# Nanobody recognition of a stress-response A/B barrel protein

The target was a stress-response A/B barrel domain-containing protein from Actinomycetota: MNTPGSIVHVVMTQWRADAPSEAFAEIKAIIGRFQAEIPGIVSVVEGASVSTEGLESGFEWALVVTFESKAARDGYLDHPTHLPVAALIGKWAERVVVFDLSA

The starting binder was a 122-residue nanobody: AVQLQASGGGFVQPGGSLRLSCAASGFTSSVSWMSWFRQAPGKEREFVSEILVIGDLTRYADSVKGRFTISRDNSKNTVYLQMNSLRAEDTATYYCAKMDANIAIRELRTYWGQGTQVTVSS

Predicted starting complex, target first:
Amino acid sequence: MNTPGSIVHVVMTQWRADAPSEAFAEIKAIIGRFQAEIPGIVSVVEGASVSTEGLESGFEWALVVTFESKAARDGYLDHPTHLPVAALIGKWAERVVVFDLSA
Amino acid sequence: AVQLQASGGGFVQPGGSLRLSCAASGFTSSVSWMSWFRQAPGKEREFVSEILVIGDLTRYADSVKGRFTISRDNSKNTVYLQMNSLRAEDTATYYCAKMDANIAIRELRTYWGQGTQVTVSS
Repeated sequence: MNTPGSIVHVVMTQWRADAPSEAFAEIKAIIGRFQAEIPGIVSVVEGASVSTEGLESGFEWALVVTFESKAARDGYLDHPTHLPVAALIGKWAERVVVFDLSA
Repeated sequence: AVQLQASGGGFVQPGGSLRLSCAASGFTSSVSWMSWFRQAPGKEREFVSEILVIGDLTRYADSVKGRFTISRDNSKNTVYLQMNSLRAEDTATYYCAKMDANIAIRELRTYWGQGTQVTVSS
């Protein structure tokens, strides 16, 4: 699945209490277009936590994007399909963590 | 310097229409929200509508859905609020605002324009 030089981009959020359900619906819809519209994406997964351990520390939602290269990850960050998701997260998340790793 | 110039307010009869404009200056290309808020005398400022400048994502308060439409003209750095089927309860000072979204997870910054008065009266 992953090739040498792959980047796994992990985003987790805790949402503001007043975040509207439209924001979540729009985020999901746009992410559904990521792989078709953004070059160099190997896979995209997003969703709420299904952990049974209770160790989320308040984080509720995650996005995991696997890129074929650092260059693909860098291009994604400024890609017009991604930018509205970054804006929605920036507006509606109480906390965000981002963690990139080589695979 | 960032400036927002709101205009287009006035007097109108119930059922009438007005179009508000918010012209932005001092901005570079950035990811931002442009929003309209309103405040009637003795009431809290309330959200009306917003648009994400990139991607044209819009949102409306329930009280204005179907009557108000937000749009933008990037060539003029201007956002519009088309207000149709106006009612007495729409009487307020309308403010536009710009919120810069932090793509690099930097500090958010909100800029406010001066208000424009909308009065709906028979």

The site centered on a helical stretch of the target, where nonpolar L83, P84, A86, A87, L88 and W92 lay alongside charged K91. Target P20 and E26 flanked it, and all three binder CDR loops made contact.

All structures and binding effects described here were computed, and none was tested by experiment. Numbering is sequential along each chain and follows no antibody scheme. Each candidate carried mutations in the current lead, the best binder so far.

## I54->T

In CDR2, I54 rested against target L83. With threonine there, the candidate scored below the starting design. It could not be placed confidently on the target, so a penalty for bringing a hydroxyl to a nonpolar contact is only an inference.

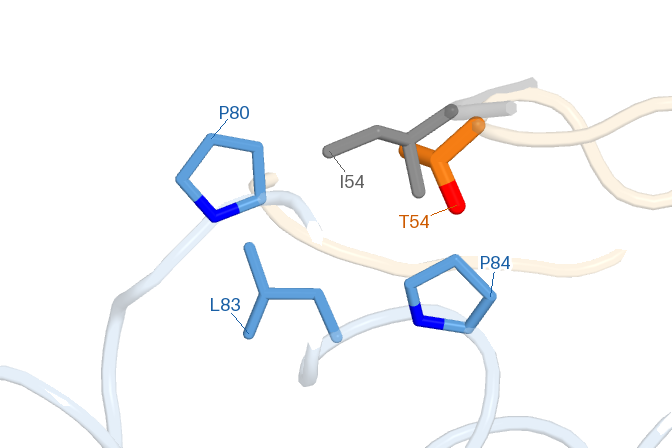
I54->T near target P80, L83 and P84, with the old side chain gray, the new one orange and target residues blue. Here and below, any dashes link polar atoms that lie close in one sampled model; the text goes by what most predictions agree on, which may be fewer bonds.

## W33->E/I54->V

W33 in CDR1 packed against target L88 and K91, and I54 against target L83. Predicted affinity fell sharply, and no reliable pose emerged. Glutamate could in principle pair with lysine, but it may have been a poor substitute for aromatic packing.

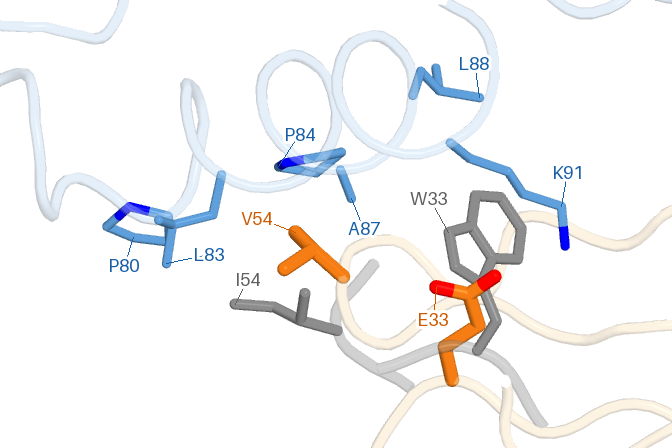
W33->E/I54->V laid onto the earlier pose, with target L83, P84, A87, L88 and K91.

## W33->D/A101->E

Acids replaced W33, which lay on target L88 and K91, and A101 in CDR3, which had no stable partner. The predicted effect was strongly negative. The pose was uncertain, leaving ring loss and the cost of desolvating carboxylates as possible causes.

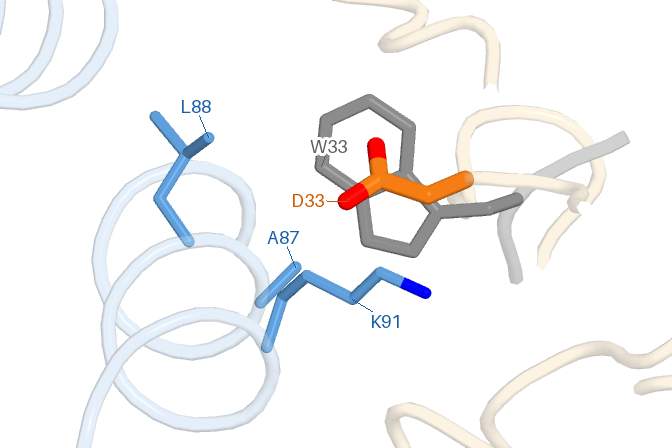
W33->D beside target A87, L88 and K91.

## W33->F/R59->Y

This pair changed W33, on target L88 and K91, and CDR2 residue R59, on target P20 and W92. It scored about level with the starting design and was not kept. F33 added target A87 to the old contacts, while Y59 only grazed target E26 and L88. A gain and a loss may have canceled.

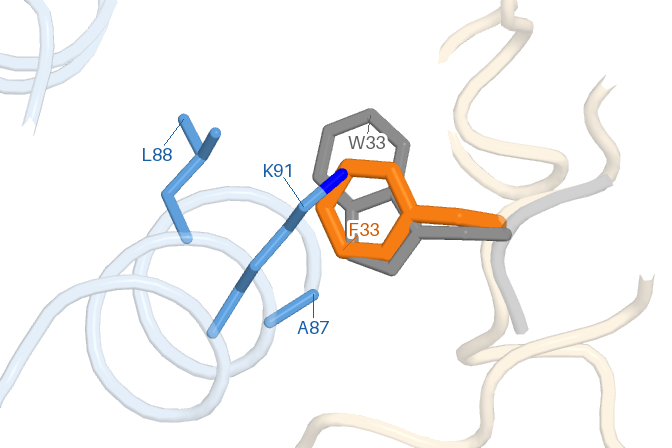
W33->F with target A87, L88 and K91.

## W33->F/R106->F

Phenylalanines replaced W33, over target L88 and K91, and R106 in CDR3, which made no lasting contact. Predicted affinity rose sharply, and this candidate became the current lead.

F106 spanned the target's helical A86, I89 and G90 and its strand residues V96 and V98. F33 again added target A87, and binder I54 reached target P84. Covering the nonpolar surface between helix and strand probably mattered, although neither mutation was tried alone.

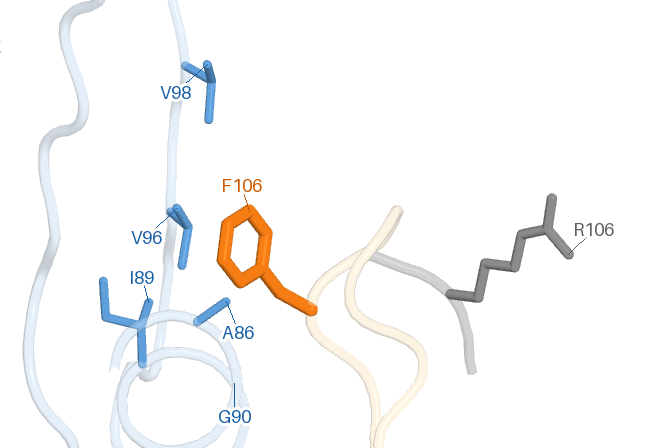
R106->F with target A86, I89, G90, V96 and V98, the old binder laid onto the new pose.

## R59->Y/L108->M

R59 touched target P20 and W92 and lay near the like charge of K91, against which CDR3 residue L108 packed. The candidate scored below the current lead. M108 contacted target G90 and K91, but Y59 merely brushed target E26 and L88. Losing arginine's packing may have outweighed any relief of repulsion.

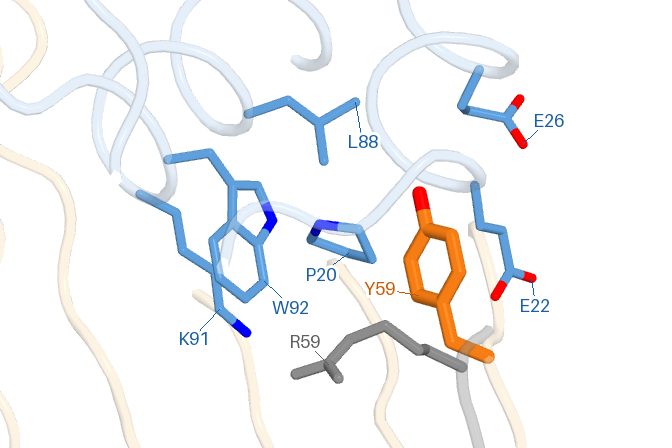
R59->Y among target P20, E22, E26, L88, K91 and W92.

## I103->V/L108->Q

In CDR3, I103 met target A86 and L108 met target K91. Predicted affinity dropped steeply. V103 held no steady contact, Q108 hydrogen-bonded to the backbone of target G90, and binder F106 lost target A86 and V98. The new bond apparently could not repay the lost packing.

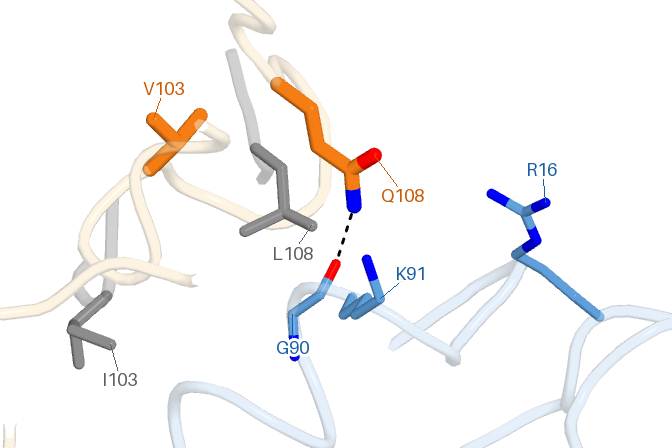
I103->V/L108->Q with target R16, G90 and K91, the old binder laid onto the new pose.

## V31->T

V31 in CDR1 leaned on target L83. The predicted effect of threonine was strongly negative. T31 touched target A87 instead, binder F106 lost target A86 and G90, and framework K65 lost its salt bridge to target E22. Such distant changes suggest that the added polarity shifted the binder's seating.

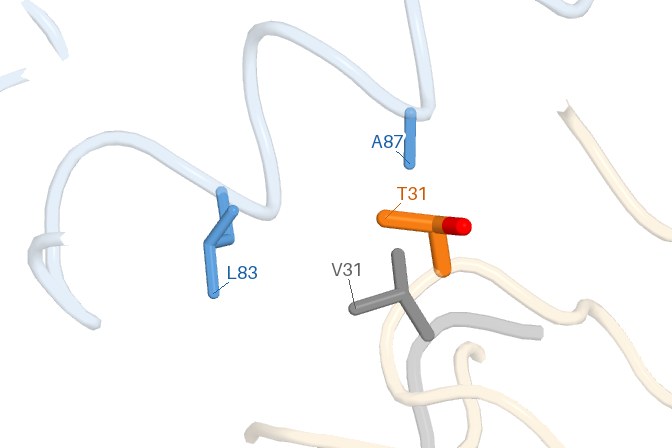
V31->T beside target L83 and A87.

## L57->H

L57 in CDR2 packed against target E26. With histidine, predicted affinity was essentially unchanged, and the current lead stayed. H57 kept that packing and added a hydrogen bond to E26, perhaps offset by binder R59 and K65 losing target P20 and E22, respectively.

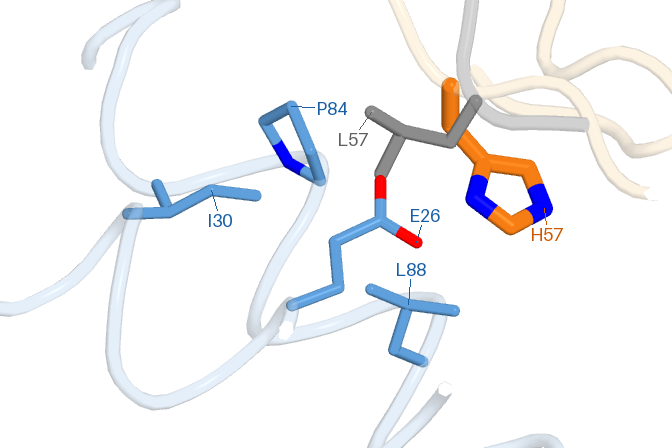
L57->H with target E26, I30, P84 and L88.

## L57->K

The same leucine beside target E26 became lysine. This candidate scored below the current lead. K57 formed a salt bridge with E26, while binder L52 lost target A87. A surface ion pair competes with water and may have returned too little to cover that loss.

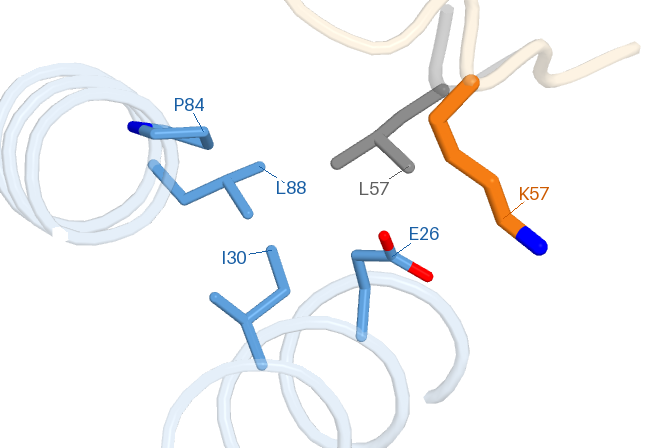
L57->K with target E26, I30, P84 and L88.

## F33->H

F33 covered target A87, L88 and K91. Predicted affinity fell a long way with histidine, and no dependable pose was found. Together with the acidic variants, this suggested that the position needed a hydrophobic side chain, and that a smaller, polar ring would not serve.

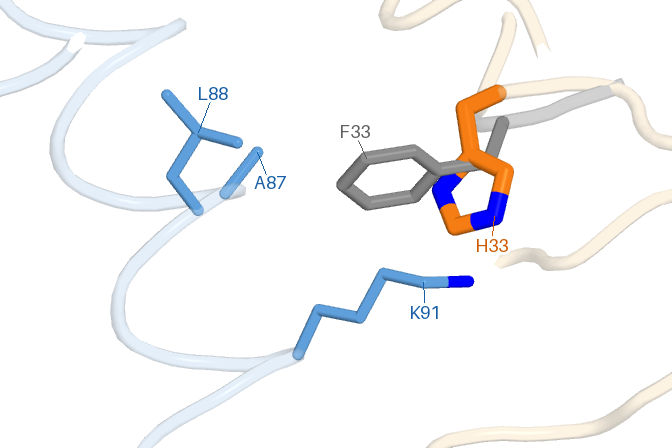
F33->H laid onto the earlier pose, with target A87, L88 and K91.

## V31->M/F106->T

V31 touched target L83, and F106 bridged the target's helix and strand. The predicted effect was negative. M31 spread across target L83, A86 and A87, whereas T106 had no stable partner. Loss of the ring probably dominated, perhaps cushioned by methionine's wider reach.

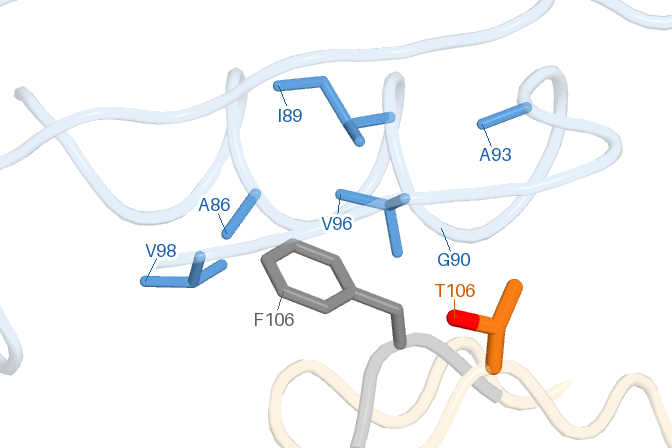
F106->T with target A86, I89, G90, A93, V96 and V98.

## L57->K/F106->I

L57 lay against target E26, and F106 against target A86, I89, G90, V96 and V98. The candidate scored far below the current lead. K57 again paired with E26, while I106 retained only target I89 and V96. Lysine alone had cost less, implying a further penalty from the smaller side chain at 106.

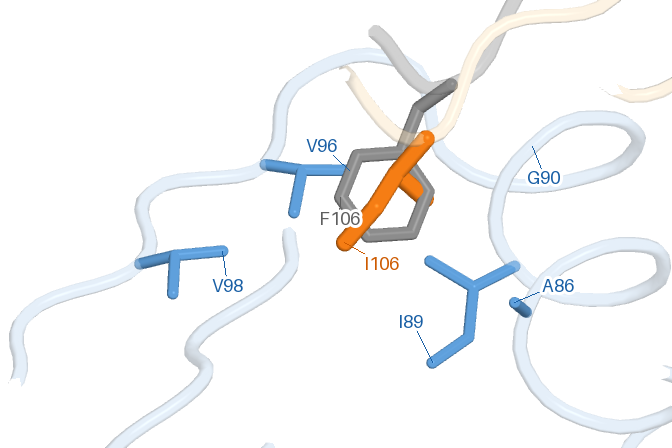
F106->I with target A86, I89, G90, V96 and V98.

## E50->I/F106->M

E50 in CDR2 formed a salt bridge with target K91, and F106 covered the patch around target I89. Predicted affinity fell heavily, with no trustworthy pose. Leaving K91 without its countercharge was a plausible cause, but could not be separated from removing the ring.

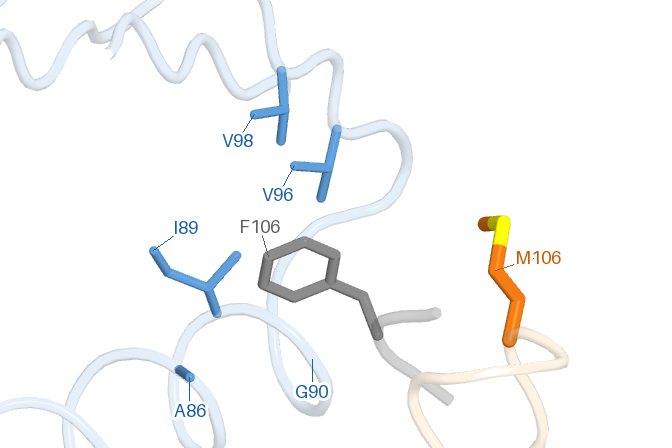
F106->M laid onto the earlier pose, with target A86, I89, G90, V96 and V98.

## I54->V/A101->V

I54 sat on target L83 and P84, while A101 scarcely reached target A87. The predicted effect was positive, and both mutations entered the current lead. V54 kept both partners, V101 packed against target A87 and G90, and binder V31 gained A87, although F106 lost target V98. Closer filling around A87 may explain the pair's advantage.

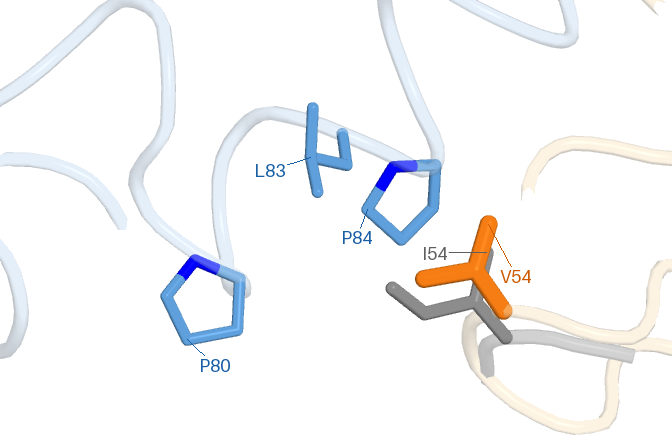
I54->V near target P80, L83 and P84.

## S35->G/G55->A

S35 in CDR1 lightly touched target K91, as G55 in CDR2 did target P84. Predicted affinity held roughly steady, and neither mutation was retained. G35 made no lasting contact. A55 settled on target P84, but binder V54 lost target L83 and P84, suggesting an even exchange.

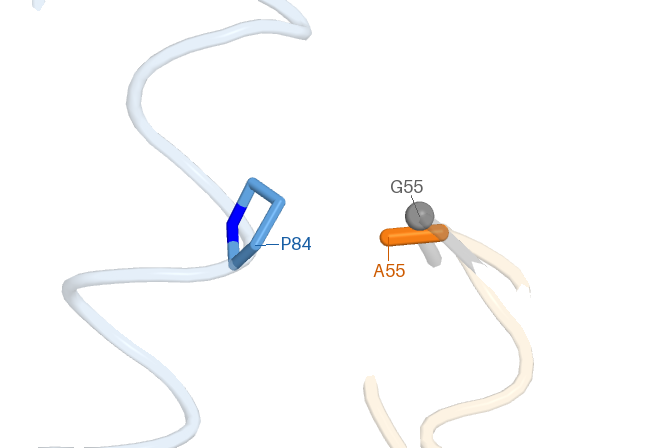
G55->A beside target P84.

## L57->I

L57, still against target E26, was replaced by its beta-branched isomer. Predicted affinity rose, making this the current lead. I57 kept the same partner, while binder L52 gained target L88 and V101 lost target G90. The branching may have adjusted CDR2 packing, though the contacts do not clearly explain the gain.

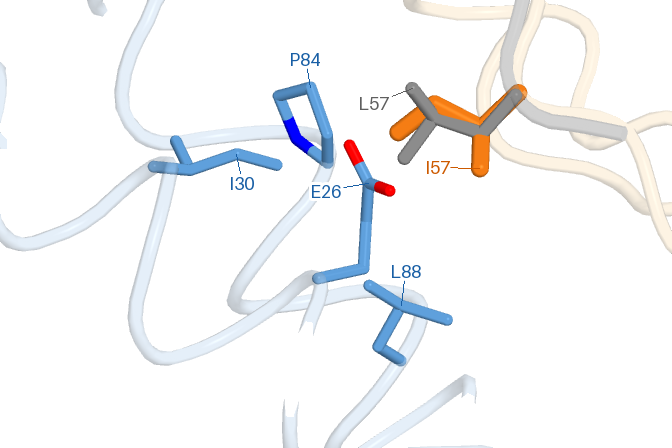
L57->I with target E26, I30, P84 and L88.

## F33->W/L52->Y

F33 contacted target A87, L88 and K91, and CDR2 residue L52 contacted target P84, A87 and L88. The enlarged pair scored far below the current lead. W33 added a hydrogen bond to the backbone of target A87, but Y52 lost target L88, and binder V54 lost target L83 and P84. Since tryptophan had been accommodated earlier, tyrosine or the combined bulk may have crowded the helix.

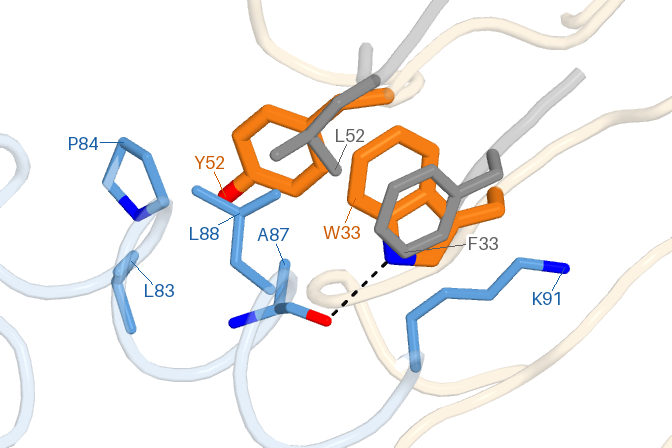
F33->W/L52->Y with target L83, P84, A87, L88 and K91.

## W33->F/I54->V/L57->I/A101->V/R106->F

The best design overall carried these mutations and scored far above the start in predicted affinity: AVQLQASGGGFVQPGGSLRLSCAASGFTSSVSFMSWFRQAPGKEREFVSEILVVGDITRYADSVKGRFTISRDNSKNTVYLQMNSLRAEDTATYYCAKMDVNIAIFELRTYWGQGTQVTVSS

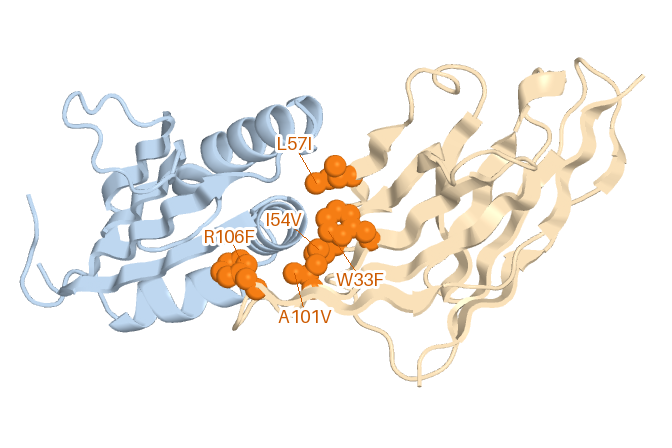
The final complex, with the target pale blue, the binder pale orange and side chains that differ from the start as orange spheres.

The predictions favored close nonpolar packing along the target helix, anchored by two binder phenylalanines: F33 over target A87, L88 and K91, and F106 reaching from target I89 and G90 to strand residue V96. Around them, they favored modest aliphatic side chains, with valine at binder positions 31, 54 and 101, leucine at 52 and 108, and isoleucine at 57 and 103. The best model also kept binder E50 and K65 paired with target K91 and E22, and binder R59 against target P20 and W92, though none was tested in isolation.

The predictions disfavored polar replacements at binder positions 31, 33 and 54, smaller nonaromatic residues at 106, lysine at 57, and enlarging 33 and 52 together. On this surface, a new hydrogen bond or salt bridge brought no predicted gain when packing was lost elsewhere.